Biochemist: The target is a NUDIX domain-containing protein from Ferrimicrobium.

Target sequence: MPGIVATSSRPETLQMAVSAIVIWRNQLLLVRRSPPIPEQWAPPGGKVNPGEHLLMALRRETREEIGVALNPVRFVAELELHMRAKRYVLVAFLCDIMLEPERLNAATDALETRWLSLENARRLPLAPGVHDVLDRLTLR

Starting nanobody, numbered sequentially: QVQLVESGGGLVQVGGSLRLSCVVSGSISNIYLVGWYRQAPGKRREMVADITLRSVTNYAGSVKGRFTISRDNAKKTSYLQMNNVKPEDTGVYYCRLLDEGDYWGQGTQVTVSS

This is the structural model for those sequences.
């Protein structure tokens, strides 16, 4: 029941974000995030723009970050995250990659990237939610 | 073992209505994203509408306001209600499911006649 003192019925902003899980010869592609702070690693991805389809955001973010627009082949996870007083819904997809890792790095000038085994990836400072995504990927 | 079966296609008069259904069967418990694509002769396959498990819908601009997508998770079925159809809606309509894999149906023909 709405109350007279419903100090705010305003919904908190719910931000959608997408994540591209890319595996090549048992190695996961990670991209170094520019802070604010501290250094964090995550699969390629980012926020979904207002009015943008989440799969289009996936293609746009991968094109911007690793130079190749990717398409999903499998849904991995949908997670609700709380960061800096904002609510995010992170949607992770497994994606195919057509380029060898060496050519991929040469095709982009954007972000620092690394290919790591899942075990080694877990030892990096990972962005919020990434551990949970990897758990769902490895348990399958 | 995941199978998508489209139904409801056929001949429809300009301005008329048609309802497409896509039933998902096999060893799949959830459907994250389900939707419809279409392909007219000589054209690229294009997204028409889709809907996520959270009921977030998306429509191609050419069908917005005329088509409505919905889903019944208990029946593992997606529906595309096509109203006020136009000749440019003619084509083969494909159901697409993205979850533990990316699956496509065989397609159902929709032909809009004057």
């Amino acid at each position: 029941m709405p109350g007279i003192v419903a100090t705010s019925s305003r919904p908190e902003t719910l931000q959608m974000a997408v994540s591209a899980i890319v595996i090549w010869r048992n190695q996961l592609l990670l991209v170094r995030r520019s802070p604010p702070i501290p250094e964090q690693w995550a699969p390629p991805g980012g926020k979904v723009n207002p009015g943008e389809h989440l799969l289009m955001a996936l293609r746009r973010e991968t094109r911007e970050e690793i130079g190749v627009a990717l398409n999903p082949v499998r849904f991995v996870a949908e997670l609700e995250l709380h960061m800096r007083a904002k609510r995010y819904v992170l949607v992770a997809f497994l994606c195919d990659i057509m380029l060898e890792p060496e050519r991929l790095n040469a095709a982009t000038d954007a972000l620092e990237t690394r290919w790591l085994s899942l075990e080694n990836a877990r030892r990096l400072p990972l962005a919020p939610g990434v551990h949970d995504v990897l758990d769902r990927l490895t348990l399958r | 073992q995941v199978q998508l079966v489209e139904s409801g296609g056929g001949l429809v008069q300009v301005g008329g209505s048609l309802r497409l259904s896509c039933v998902v069967s096999g060893s799949i418990s959830n459907i994250y994203l389900v939707g419809w694509y279409r392909q007219a002769p000589g054209k690229r396959r294009e997204m028409v509408a889709d809907i996520t498990l959270r009921s977030v819908t998306n429509y191609a601009g050419s069908v917005k306001g005329r088509f409505t997508i919905s889903r019944d998770n208990a029946k593992k079925t997606s529906y595309l209600q096509m109203n006020n159809v136009k000749p440019e809606d003619t084509g083969v309509y494909y159901c697409r499911l993205l979850d533990e894999g990316d699956y496509w149906g065989q397609g159902t023909q929709v032909t809009v006649s004057s």

Structural biologist: All the structures and outcomes here are computed predictions, not measurements.

Biochemist: The first trial is V56Y, in the binder's CDR2, where the valine has no steady target contact. Is the binder predicted to become less sticky?

Structural biologist: Yes, less sticky, so the starting sequence remains the working design. The tyrosine reaches target L14, and binder framework residue M47 meets target H53. These added contacts don't explain the decline.

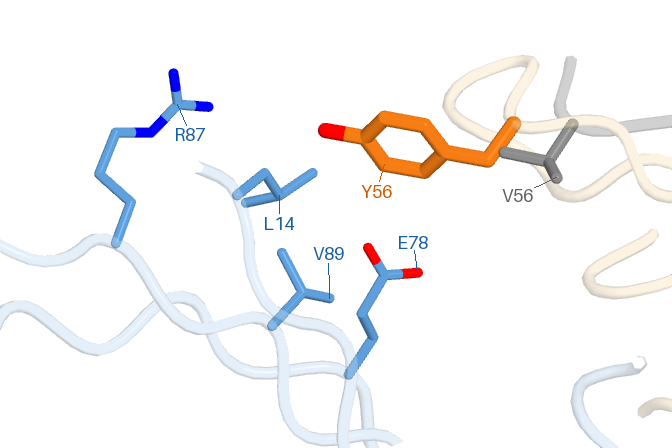
V56Y near target L14, E78, R87 and V89, with the old side chain gray, the new one orange and target residues blue. These views use one predicted model apiece and draw its polar contacts as dashes; the text counts only contacts that most of the models share.

Biochemist: N58F replaces a CDR2 asparagine resting against target H53. Does the modelled binder hold on any differently?

Structural biologist: Yes, it is predicted to hold on far better, and N58F enters the working design. In a shifted pose, the ring lies against target H53 and L54. Binder M47 gains target H53, while binder L98 loses target R74. A flat, nonpolar ring probably covers this histidine and leucine better than a small amide.

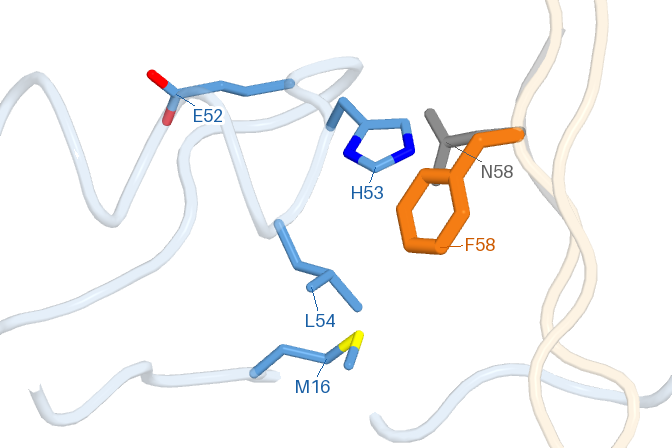
N58F with target M16, E52, H53 and L54, the old binder laid onto the new pose.

Biochemist: In CDR3, D99 makes a backbone-to-backbone hydrogen bond with target F75. Does D99N impair predicted binding?

Structural biologist: Yes, predicted binding is impaired, and we keep D99. The backbone bond survives, but the pose moves. Binder Y32 loses target E78 and V91, although binder L33 gains target L54 and F93, and binder T52 hydrogen-bonds to target E78. The aspartate's charge may help position the binder.

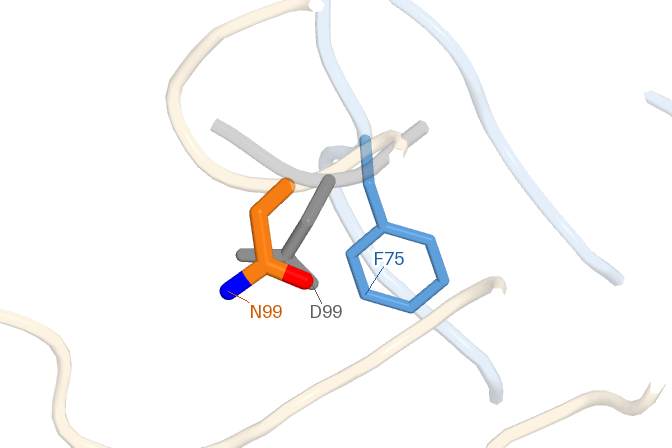
D99N beside target F75.

Biochemist: CDR2's R54 forms salt bridges with target E78 and E80, near the like-charged target R87. CDR3's G101 grazes target V73. Does R54K+G101Y improve complementarity?

Structural biologist: No, predicted binding worsens sharply, and no reliable pose emerges. Lysine may not reproduce arginine's bridges, or tyrosine may crowd the CDR3 loop, but the pair doesn't tell us which.

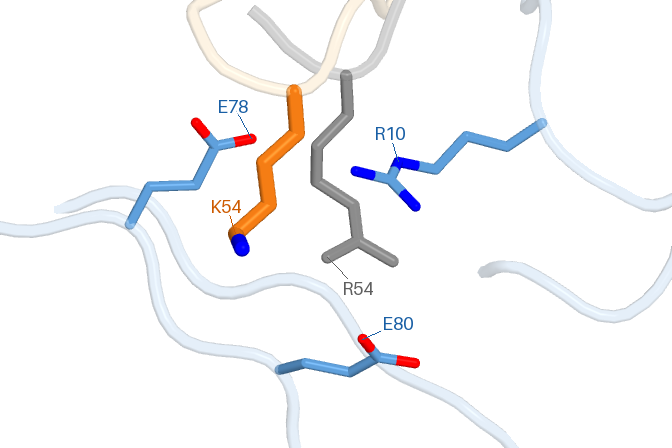
R54K with target R10, E78 and E80.

Biochemist: With F58Q, replacing the ring that sits on target H53 and L54, is the binder expected to become less sticky?

Structural biologist: Yes, much less sticky in the model, so F58 stays. Glutamine keeps those neighbors, adds target M16 and hydrogen-bonds to the backbone of target E52 and L54. But the pose shifts, costing binder Y32 its contact with target F93 and binder R54 its bridge to target E78. New hydrogen bonds apparently cannot replace the ring's packing.

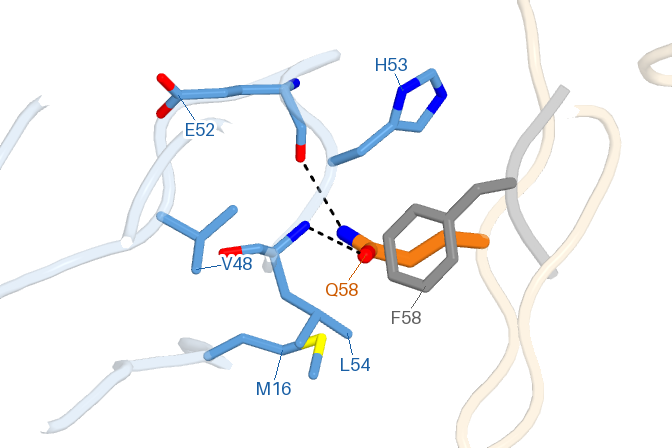
F58Q with target M16, V48, E52, H53 and L54.

Biochemist: CDR2's T52 only brushes target L54, and D99 has its backbone bond to target F75. If we swap in T52V+D99Y, does the hold change?

Structural biologist: Yes, the predicted hold is far weaker, with no dependable pose. The pair removes a hydroxyl and trades a charge for a bulky ring, and either could be responsible.

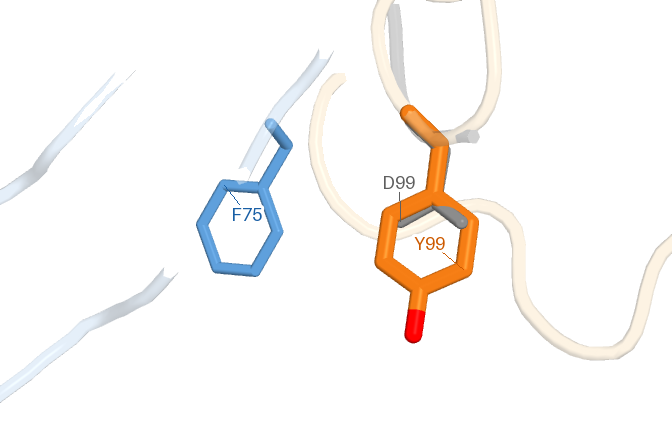
D99Y beside target F75.

Biochemist: R54L+S55G alters neighbors in CDR2: the arginine bridging target E78 and E80, and a serine skimming target S9. Does it impair binding?

Structural biologist: Yes, binding is predicted to suffer, and the pair is dropped. Leucine still leans on target E78 but cannot form salt bridges, and glycine has no steady contact. The pose shifts, bringing binder V56 onto target M16. Lost charge pairing or a looser loop could explain the result.

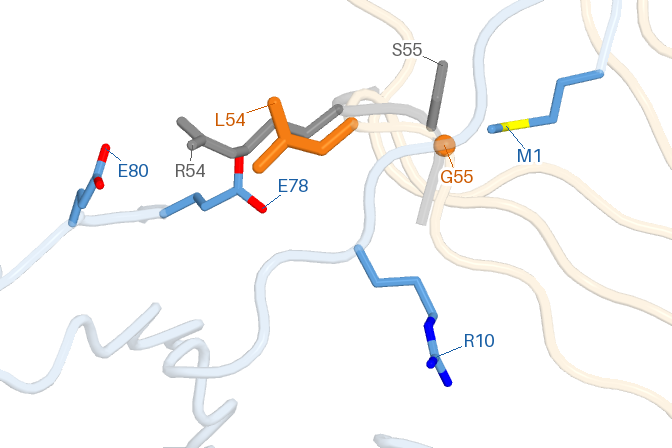
R54L+S55G with target M1, R10, E78 and E80.

Biochemist: CDR1's Y32 lies against target F75, E78, V91 and F93, hydrogen-bonding to the glutamate, while V56 just reaches target M16. Does Y32V+V56N improve complementarity?

Structural biologist: No, computed binding is far worse. The new valine keeps only target F75, though the asparagine touches target M16 and hydrogen-bonds to target E78. In the shifted pose, binder L33 and L98 both lose target L55, and binder R54 loses its bridge to target E78. Shrinking the tyrosine plausibly leaves a hydrophobic patch underfilled, but its effect isn't isolated.

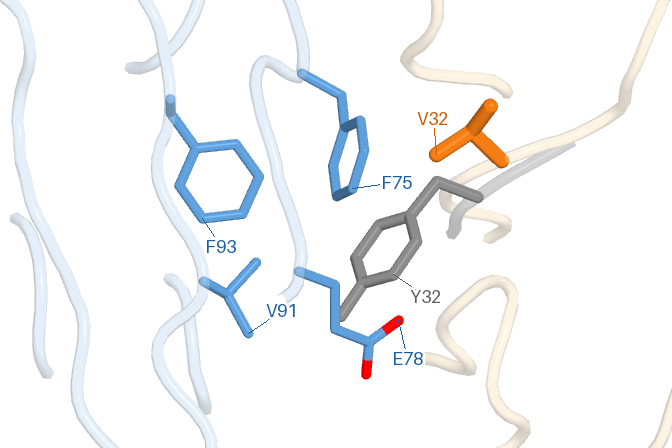
Y32V with target F75, E78, V91 and F93.

Biochemist: F58 covers target H53 and L54, and CDR3's D102 lightly touches target P72 and V73. With F58N+D102G, is the binder less sticky?

Structural biologist: Yes, it is predicted to be far less sticky, and the model cannot place it with confidence. Undoing the favorable N58F probably contributes, and glycine may also loosen CDR3.

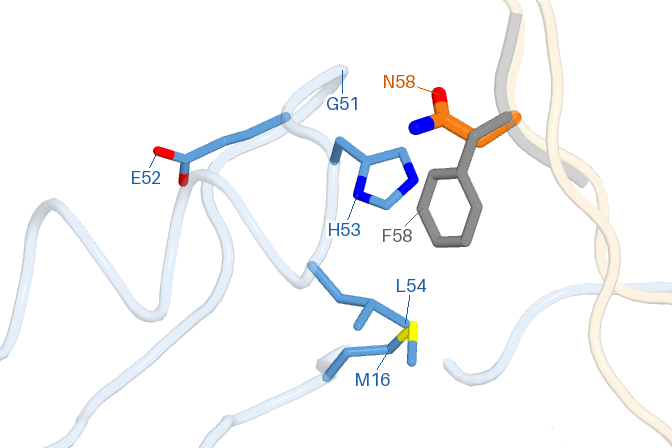
F58N with target M16, G51, E52, H53 and L54, the variant laid onto the earlier design's pose.

Biochemist: In CDR3, E100 grazes target V73 and R74, and D102 grazes target P72 and V73. Does E100Q+D102A hold on any differently?

Structural biologist: Yes, it loses much of its predicted hold. Glutamine still brushes target R74 and alanine target V73, so the contacts hardly explain a drop this large. Removing both negative charges near target R74 might weaken electrostatic attraction.

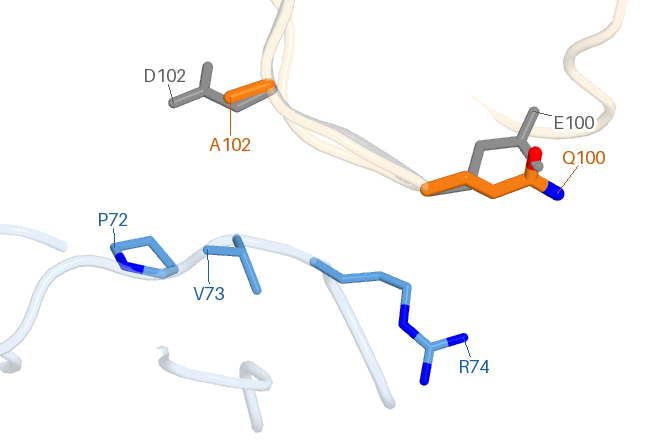
E100Q+D102A with target P72, V73 and R74.

Biochemist: R54N+G101I changes the arginine paired with target E78 and E80, and the glycine at the edge of target V73. Does it impair binding?

Structural biologist: Yes, the predicted impairment is severe, and no trustworthy pose results. As with R54K+G101Y, arginine is lost while glycine gains bulk. Position 101 may need to stay small, but neither pair isolates it.

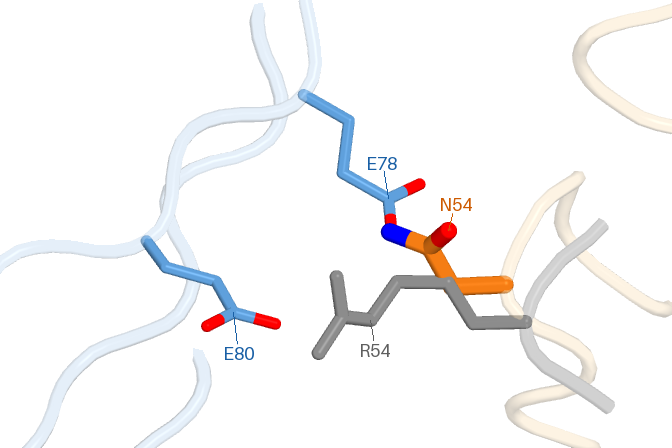
R54N with target E78 and E80.

Biochemist: What about D99Y alone, at the residue whose backbone bonds to target F75? Does complementarity improve?

Structural biologist: No, modelled binding worsens greatly. The backbone bond persists in a shifted pose, where binder L33 gains target L54 and binder V56 gains target M16. Those contacts don't explain the loss. Since asparagine also falls short, the negative charge probably matters, and this mutation could account for much of the T52V+D99Y result.

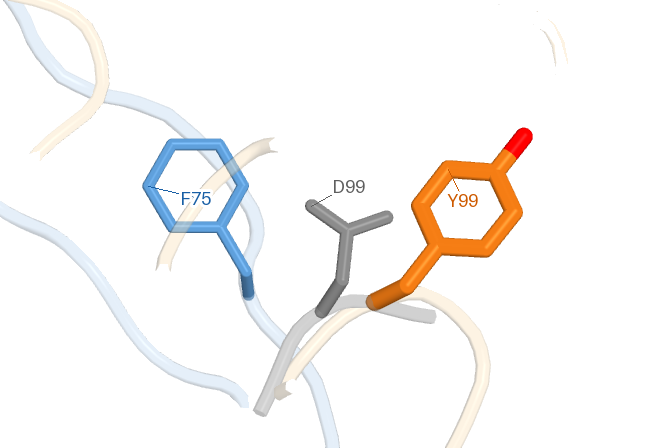
D99Y on its own beside target F75.

Biochemist: CDR1's L33 rests on target L55, and E100 is barely in reach of target V73 and R74. With L33Y+E100D, is the binder less sticky?

Structural biologist: No, it is predicted to be stickier, and both mutations join the working design. The tyrosine spans target L54, L55 and F93, while the aspartate only brushes target R74. The pose shifts: binder T52 and the backbone of binder L53 hydrogen-bond to target E78, as binder Y32 gives up target E78 and V91. Fuller hydrophobic packing with CDR3's charge preserved is a plausible reason, though neither mutation is tested alone.

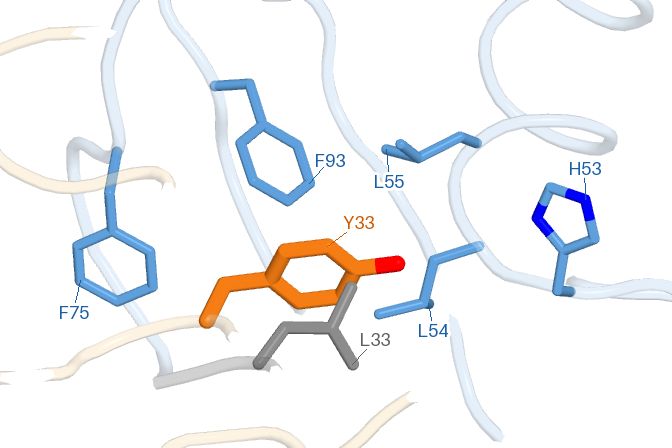
L33Y with target H53, L54, L55, F75 and F93.

Biochemist: CDR2's D50 makes only glancing contact with target H53 and L54. If we swap in D50L, does the hold change?

Structural biologist: Yes, the computed hold is far weaker, with no convincing pose, so D50 stays. Its slight contacts don't explain that. It hydrogen-bonds to target H53 in the starting design, so a small polar group may suit this spot.

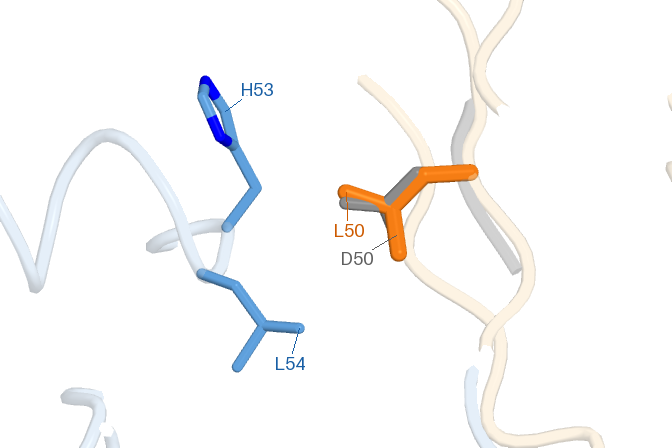
D50L with target H53 and L54, the variant laid onto the earlier design's pose.

Biochemist: Y32 now leans on target F75, and T52 touches and hydrogen-bonds to target E78. Does Y32I+T52H impair binding?

Structural biologist: Yes, predicted binding is badly impaired, and the pose is uncertain. Histidine may not fit where threonine's hydroxyl meets the glutamate, or isoleucine may be a poor substitute for the ring. We keep neither.

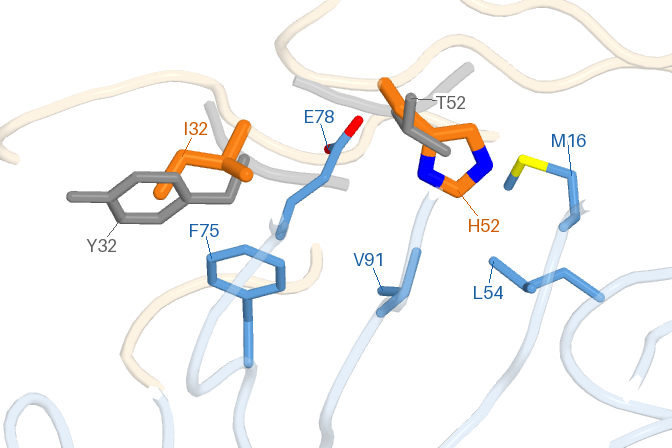
Y32I+T52H with target M16, L54, F75, E78 and V91.

Biochemist: R54 now touches target E78, with a backbone hydrogen bond there, and forms a salt bridge with target E80. V56 sits on target L14 and M16. Does R54L+V56Y improve complementarity?

Structural biologist: Yes, predicted binding improves, and both mutations are kept. Leucine retains the backbone bond and lies against target E78 and E80. Tyrosine covers target L14, M16, E80 and V89, and hydrogen-bonds to target E80 and R87. Binder L53 also gains target F75. Earlier, V56Y loses ground alone, as does R54L alongside S55G. Perhaps the pose adopted with L33Y+E100D suits the tyrosine, or removing arginine frees target E80 for it.

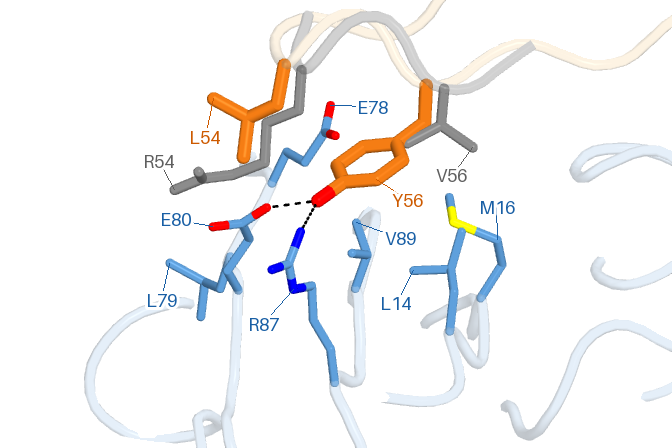
R54L+V56Y with target L14, M16, E78, L79, E80, R87 and V89.

Biochemist: Which design is best overall?

Structural biologist: This last one, carrying L33Y+R54L+V56Y+N58F+E100D. It is predicted to bind far better than the start, with a confidently modelled interface.

Final sequence: QVQLVESGGGLVQVGGSLRLSCVVSGSISNIYYVGWYRQAPGKRREMVADITLLSYTFYAGSVKGRFTISRDNAKKTSYLQMNNVKPEDTGVYYCRLLDDGDYWGQGTQVTVSS

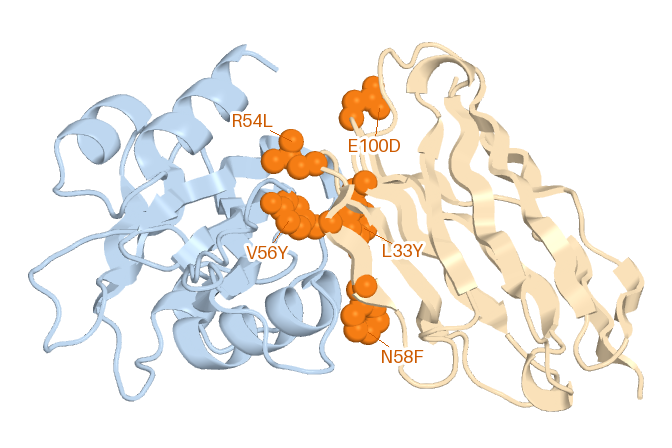
The whole final complex, with the target pale blue, the binder pale orange and side chains that differ from the start as orange spheres.

Biochemist: So what does this target want from a binder?

Structural biologist: The predictions favor aromatic rings over its exposed hydrophobic surface. Binder F58, against the target's G51 to H53 loop, is the best-isolated gain. Binder Y33 covers target L54, L55 and F93, and binder Y32 rests on target F75. Binder Y56 combines packing on target L14, M16 and V89 with hydrogen bonds to target E80 and R87, but is favored only alongside binder L54 in the later design.

They also favor hydrogen bonds to target E78, from binder T52 and the backbone of binder positions 53 and 54. In CDR3, L98 supplies nonpolar bulk against target L55, P72, V73 and F93, while D99 and D102 pair their backbones with target F75 and V73. Binder D99 also forms a salt bridge with target R140 in the final model, consistent with a need for an acid there.

The predictions argue against amides at binder position 58, neutralizing CDR3's acids, and leucine at 50. On evidence from paired mutations only, they also discourage shrinking binder Y32, replacing T52 or enlarging G101.